Designing a minibinder against an LSM domain protein

A lone cysteine lies on a strand in the binding site of this LSM domain protein from Bacillota, with phenylalanines and many acidic residues sharing the site. Our binder is a miniprotein of 82 residues.

Target sequence: MIKIAEGFFNKRVRIVDIDGHSFEGVIVDIRGKEDNEDTGRDSLNIFDGKDCIFFSDNEIKTIEILN

Starting binder: QSVIVPYEILESFRKDGYAVLRLKAIPPESDDPLGKIVAKARNFLFMMPEEDKTPASAIFRRKGRTFKARIEDGKIVISEIQ

Structure prediction before any mutation:
């Protein structure tokens, strides 16, 4: 389980989820567990140009900053 | 099969040619097992291109299942995808 750091904000990333699916986009939102009542987990969203994709920290296997 | 959920607007602003909306989905009172997917309040982030009228969508997962949410007629419509 990775640690979501505030420094990821606005970075272009490649995320691999725990099921092995790959996503690429810009991190447009980072929220702490206090803002996620349903999961109680830190989270981020990426925007890939079409969809805004939500990830809780336990759903992420890897984050790679591109650049 | 869709779940239709009312919402409140938490934030609304513009960024880099997008309208950005943070919405709080308010689950309907229901004994429907499908309603359990959004049984607790959930925040959604939508990014809508200002120059493109394509409806914005948000993607999330629950227990290994993938769902797409979109804004339609003042409501959030949630459906399972692949």
């Amino acid at each position: 389980m990775i640690k979501i750091a505030e420094g990821f904000f606005n970075k272009r990333v490649r995320i691999v989820d725990i099921d092995g699916h790959s996503f690429e986009g810009v991190i447009v939102d980072i929220r702490g567990k206090e803002d996620n009542e349903d999961t109680g987990r830190d989270s981020l969203n990426i925007f890939d140009g079409k969809d805004c994709i939500f990830f809780s920290d336990n759903e992420i296997k890897t984050i790679e900053i591109l650049n | 099969q869709s779940v239709i959920v009312p919402y409140e607007i938490l934030e609304s602003f513009r960024k880099d040619g997008y309208a950005v909306l943070r919405l709080k989905a308010i689950p309907p009172e229901s004994d429907d097992p499908l309603g359990k997917i959004v049984a607790k309040a959930r925040n959604f982030l939508f990014m809508m291109p200002e120059e493109d009228k394509t409806p914005a969508s948000a993607i999330f997962r629950r227990k290994g299942r993938t769902f797409k949410a979109r804004i339609e007629d003042g409501k959030i419509v949630i459906s399972e995808i692949q």

All structures and binding outcomes here are computed predictions, with no experiment behind them. Each candidate mutates the parent sequence, meaning the best binder so far.

At the start, binder S57 and I59 form backbone hydrogen bonds with the strand carrying that cysteine, target C52. Binder Y18, L45, M47 and F60 cover a largely nonpolar patch that includes target V28, F47, C52 and F54, while binder E11, R22, R42 and R61 supply salt bridges.

We begin with R22T/R42Y. Binder R22 pairs with target D29 while lying against the like-charged target R31, and binder R42 forms a salt bridge with target D38. Applied to the parent sequence, the pair is predicted to disfavor binding. The threonine hydrogen-bonds to target R31 and the tyrosine rests on target D38, but the old salt bridges are gone, as is that between binder E11 and target R31. Lost charge pairing is a plausible cause, though we cannot divide the blame.

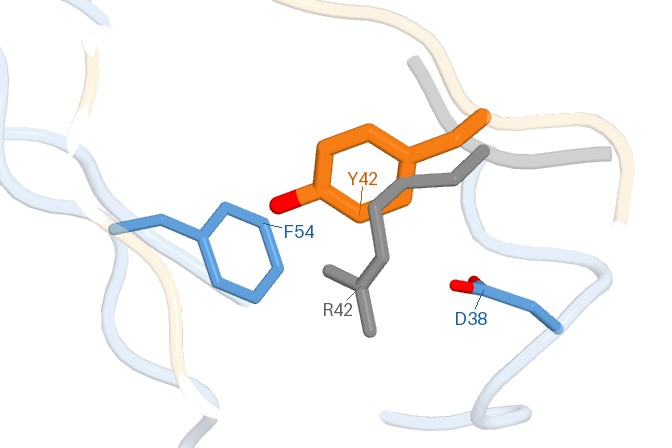
R42Y beside target D38 and F54, with the old side chain gray, the new one orange and target residues blue. Each close-up shows one of several predicted models, with close polar atoms joined by dashes; the discussion ignores those that don't recur across predictions.

In K15L/K40E, the first lysine being replaced hydrogen-bonds to target N10, and the second lies against target D38. This combination tends to worsen modelled binding. Binder L15 reaches target V28, binder E40 only grazes target D38, and binder S57 loses a hydrogen bond to target D51. Either the lost polar contacts or an acid beside an acidic loop could be responsible.

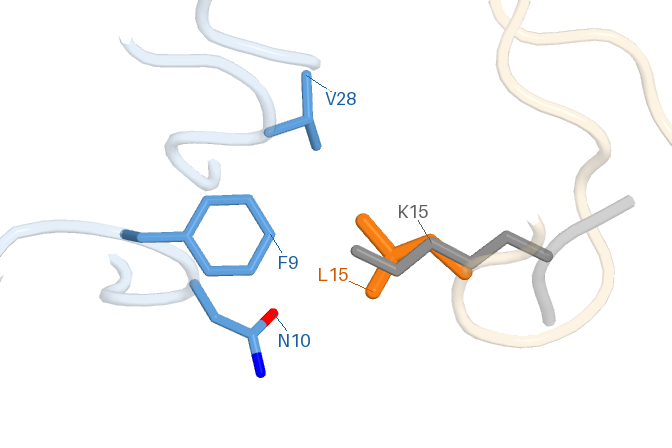
K15L with target F9, N10 and V28.

Now take K15L alone, again replacing the partner of target N10. The prediction: a worse binder. The leucine finds no lasting contact, and the bond from binder S57 to target D51 again disappears. In this parent, then, K15L is costly even without K40E, probably because it surrenders hydrogen bonds for little in return.

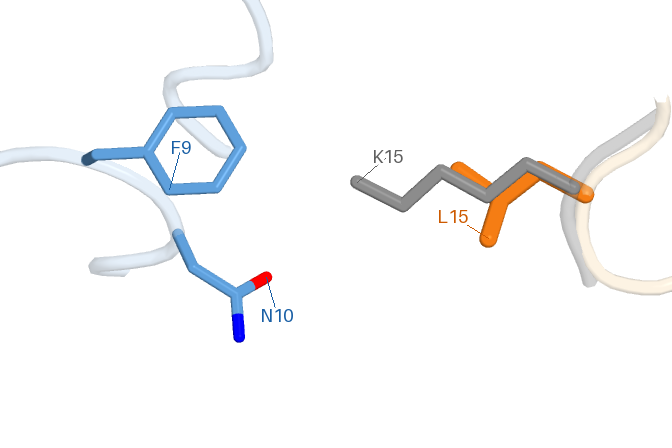
K15L with target F9 and N10.

L45D replaces a strand leucine nestled among target V28, D29, N45 and C52. With it, the binder is expected to bind far less avidly. No reliable bound arrangement emerges, so there are no new contacts to read. A carboxylate here would presumably have to shed water while facing the negative charge of target D29.

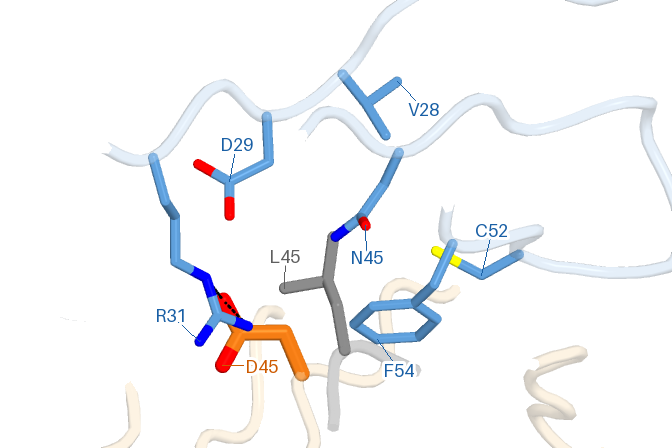
L45D amid target V28, D29, R31, N45, C52 and F54.

S57A/F60H changes a loop serine that hydrogen-bonds to target D51 and the backbone of target C52, and a phenylalanine resting on target F54. With both present, the binder's hold is predicted to loosen greatly. The alanine still bonds to both partners through its backbone, and the histidine still meets target F54. Elsewhere, binder R42 leaves target D38, while binder R61 and K63 gain contacts. These exchanges do not readily explain so large a loss.

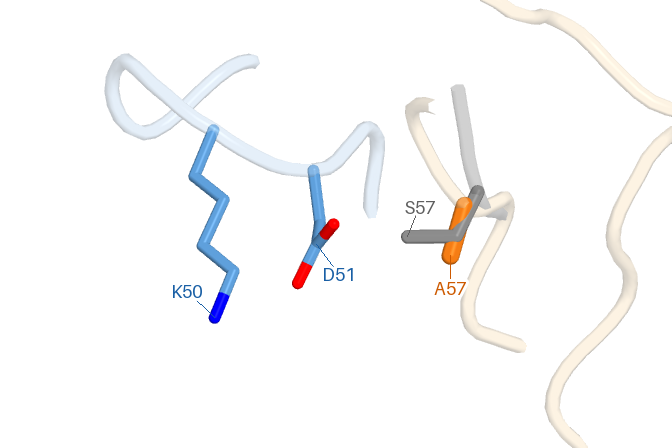
S57A near target K50 and D51.

K68Y alters a strand lysine that only brushes target D51. Applied to the parent sequence, it disfavors computed binding. The tyrosine is just as peripheral, so direct contacts offer no explanation, although the lysine may contribute longer-range attraction to this acidic target.

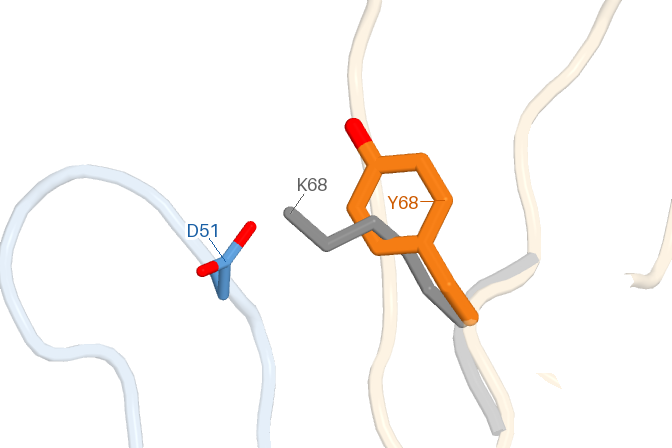
K68Y near target D51.

Consider R42E/L45E, which replaces both the arginine paired with target D38 and the leucine covering target C52. It is predicted to worsen binding severely, and the binder cannot be placed with confidence. Each new acid would face a target acid. Their effects are not separated here, but the result agrees with L45D.

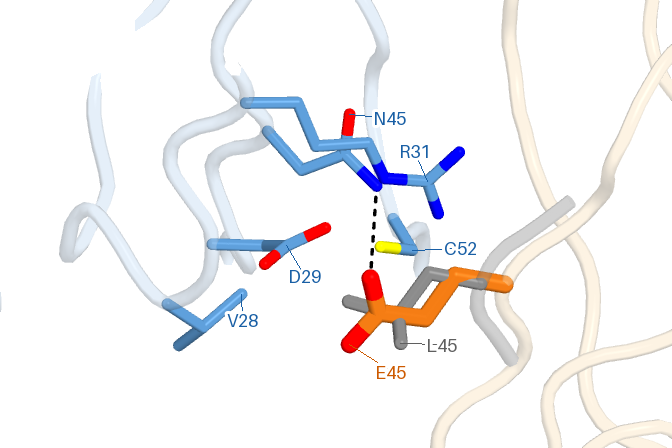
L45E amid target V28, D29, R31, N45 and C52.

F13R/K24R changes two strand residues, neither in steady contact with the target. The computed result: a better binder, which becomes the parent sequence. Binder R13 forms a salt bridge with target D29 and a hydrogen bond to the backbone of target V28, while binder R24 skims target E37. Binder K15 now also leans on target V28 and binder R22 bonds to the backbone of target D35, although target D38 loses its packing with binder K40 and its salt bridge with binder R42. The contacts suggest a role for F13R, but the gain belongs to the pair.

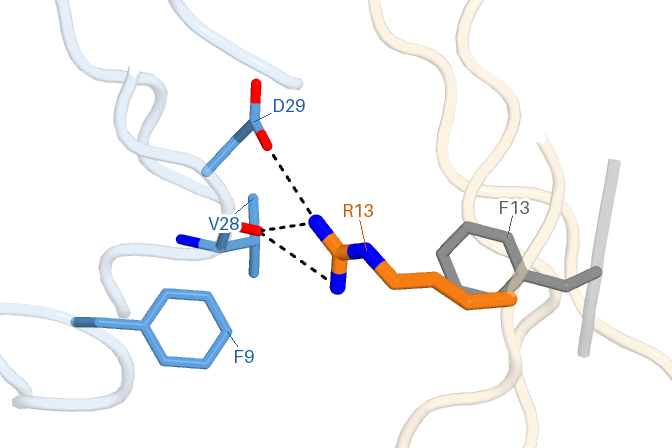
F13R with target F9, V28 and D29.

In this parent, binder F60 lies on target F54 and binder R62 pairs with target D38. With F60H/R62T, the model suggests, the binder may well bind far less avidly. No dependable complex is found. Both candidates containing F60H fare very poorly, hinting that target F54 prefers a nonpolar ring as its neighbor, but neither tests that mutation alone.

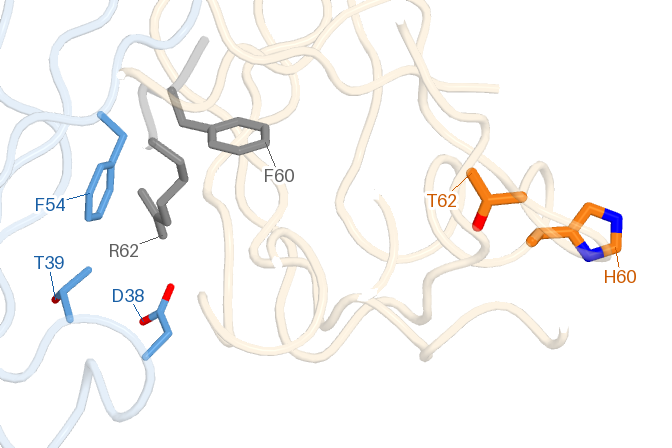
R62T and F60H, laid onto the earlier design's pose, with target D38, T39 and F54.

Y18Q/A41L replaces a tyrosine set against target F47 and a loop alanine at the fringe of target D38. When both mutations are present, the predicted hold loosens. The glutamine hardly reaches target F47, the leucine remains marginal, and binder R22 loses its bond to target D35. Reduced aromatic packing is a reasonable guess, though A41L may contribute.

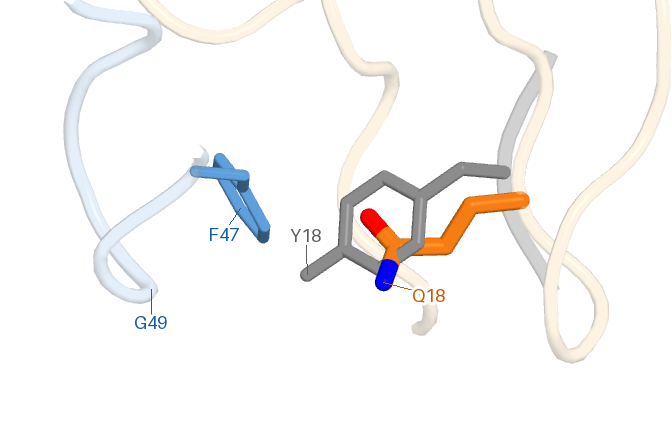
Y18Q with target F47 and G49.

L45Y puts a larger, aromatic residue where leucine now touches target D29, N45 and C52. Applied to the parent sequence, it is roughly binding-neutral in the prediction, and leucine stays. The tyrosine lies against target R31 and F54 and hydrogen-bonds to target N36. Binder R13 gains a salt bridge with target D35 but loses its bond to target V28, and binder K15 loses its contacts. Gains and losses seem to cancel, so this position apparently accepts bulk more readily than negative charge.

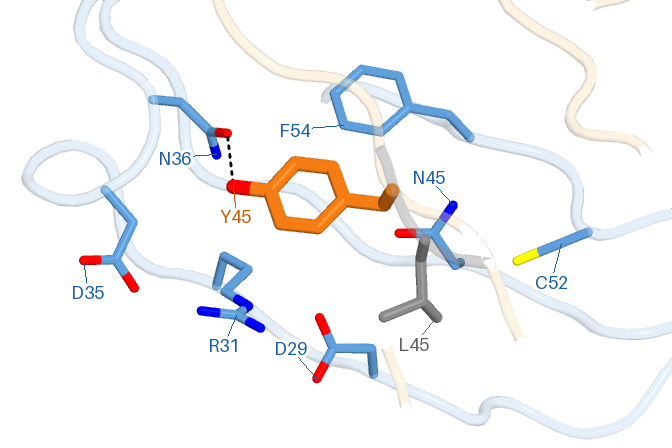
L45Y among target D29, R31, D35, N36, N45, C52 and F54.

Consider R62F, at the strand arginine that pairs with target D38. It tends to worsen predicted binding. The phenylalanine finds no stable partner, binder R61 loses its salt bridge to target D17, and binder R22 parts from target D35. A nonpolar ring is probably a poor match for this acidic loop.

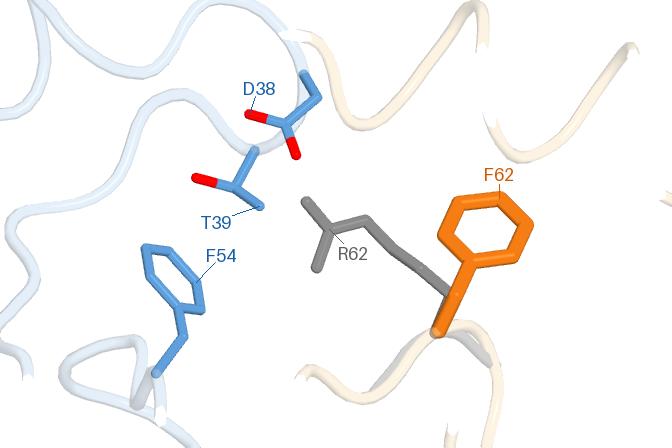
R62F near target D38, T39 and F54.

A41R places a long, positive side chain where alanine scarcely meets target D38. The prediction: a far worse binder. The arginine settles on target F54 and the whole binder shifts. Despite new contacts elsewhere, binder S57 loses its backbone bond to target C52 and binder I59 comes off target D51. The disturbed strand pairing likely outweighs the gains.

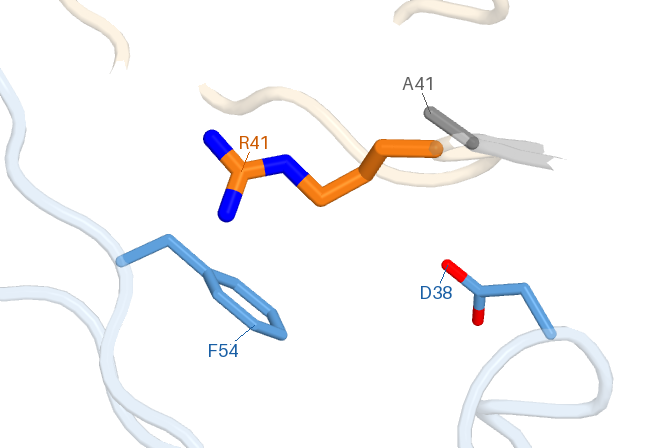
A41R with target D38 and F54.

A41K gives that same alanine, at the edge of target D38, a different positive side chain. With it, the binder is expected to bind more avidly, and the mutation joins the parent sequence. Lysine also rests on target F54, and binder N43 trades a bond to target D35 for hydrogen bonds to target E37 and D38, although binder R62 loses its salt bridge. Charge alone cannot explain the contrast with arginine. Perhaps the smaller amino group fits where a broad guanidinium group displaces the binder.

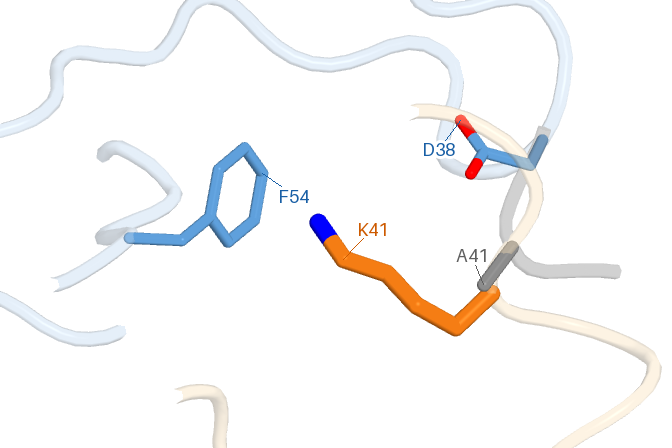
A41K with target D38 and F54.

S57N changes the serine whose backbone pairs with target C52. With asparagine present, the modelled hold loosens drastically, leaving no trustworthy binding geometry. A side chain can matter even where the contact runs through the backbone, and serine may suit the shape of this loop. That would also fit the result for S57A/F60H.

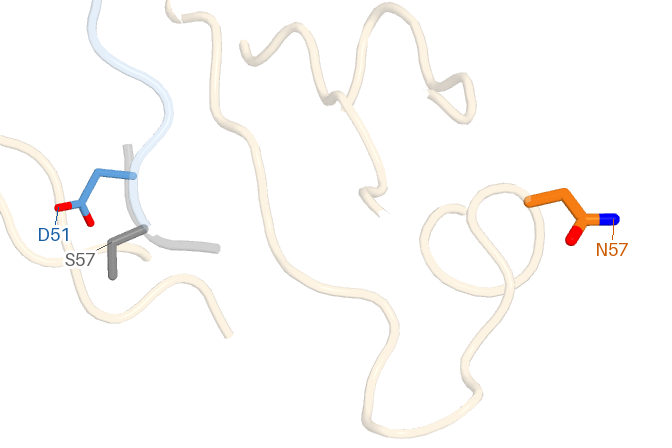
S57N, laid onto the earlier design's pose, beside target D51.

K15L returns in a parent where the lysine both hydrogen-bonds to target N10 and leans on target V28. Applied here, it favors predicted binding and is carried forward. Leucine keeps only the contact with target V28. Elsewhere, binder K41 gains packing against target E37 and a backbone bond to target D38, and binder R42 regains its salt bridge, at the cost of some hydrogen bonds from binder R42 and N43. The same mutation hurt the starting design. The intervening mutations may have seated this position against the valine, where a nonpolar side chain becomes useful.

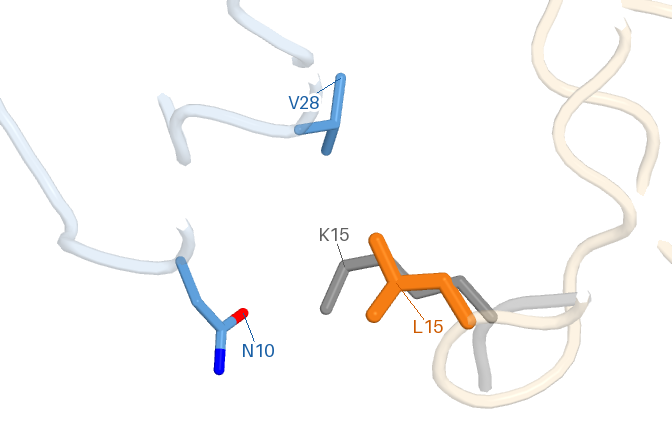
K15L with target N10 and V28.

Consider R13E, which reverses the charge of an arginine bonded to target D29 and the backbone of target V28, close to target R31. It sharply worsens computed binding. The glutamate holds no steady contact, and binder K41 loses its newly gained contacts. Repulsion from target D29 probably outweighs any attraction to target R31, which supports a role for the arginine in the earlier double mutation.

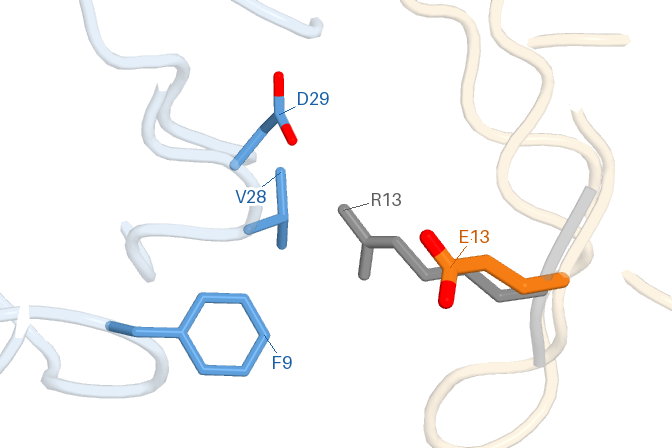
R13E with target F9, V28 and D29.

G35V changes a glycine in the binder's helix that has no lasting contact with the target. Provided valine is present, the hold is predicted to loosen. Valine makes no steady contact either, yet binder K41 and R42 lose interactions with target E37 and D38. The effect looks indirect, perhaps because a branched side chain disturbs the nearby binder loop.

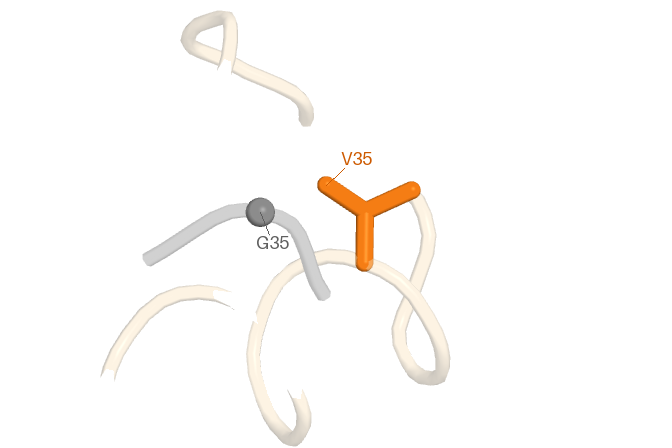
G35V, with no target residue close enough to be drawn.

The best design overall carries F13R/K15L/K24R/A41K. It is predicted to bind far better than the start, with a confidently modelled interface.

Final binder: QSVIVPYEILESRRLDGYAVLRLRAIPPESDDPLGKIVAKKRNFLFMMPEEDKTPASAIFRRKGRTFKARIEDGKIVISEIQ

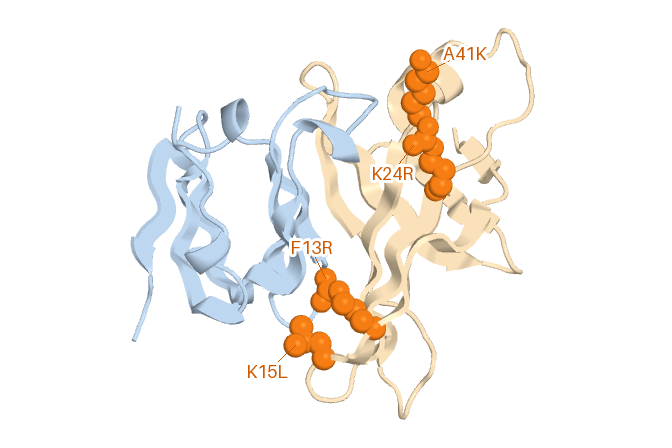
The final complex, with the target pale blue, the binder pale orange and the side chains that differ from the start as orange spheres.

Against this target, the predictions favor backbone pairing from binder S57 and I59 to target C52 and F54, with serine retained at 57. Around it they favor nonpolar cover: binder Y18 and M47 over target F47, binder F60 on target F54, and leucine or tyrosine at binder position 45. Support for binder M47 and I59 comes only from contacts, and that for Y18 and F60 from contacts and double mutations. Leucine at binder position 15 suits target V28, but helps only in the parent already carrying the other retained mutations.

The target's acidic residues are best met by positive side chains: arginine at binder position 13 for target D29, and binder R24, K41, R42 and R62 along target E37 to T39. The predictions argue against acids at binder positions 13 and 45, arginine at 41, asparagine at 57, aromatic replacements for binder R62 and K68, and valine in place of binder G35. Added positive charge appears useful only so long as the strand pairing stays in place.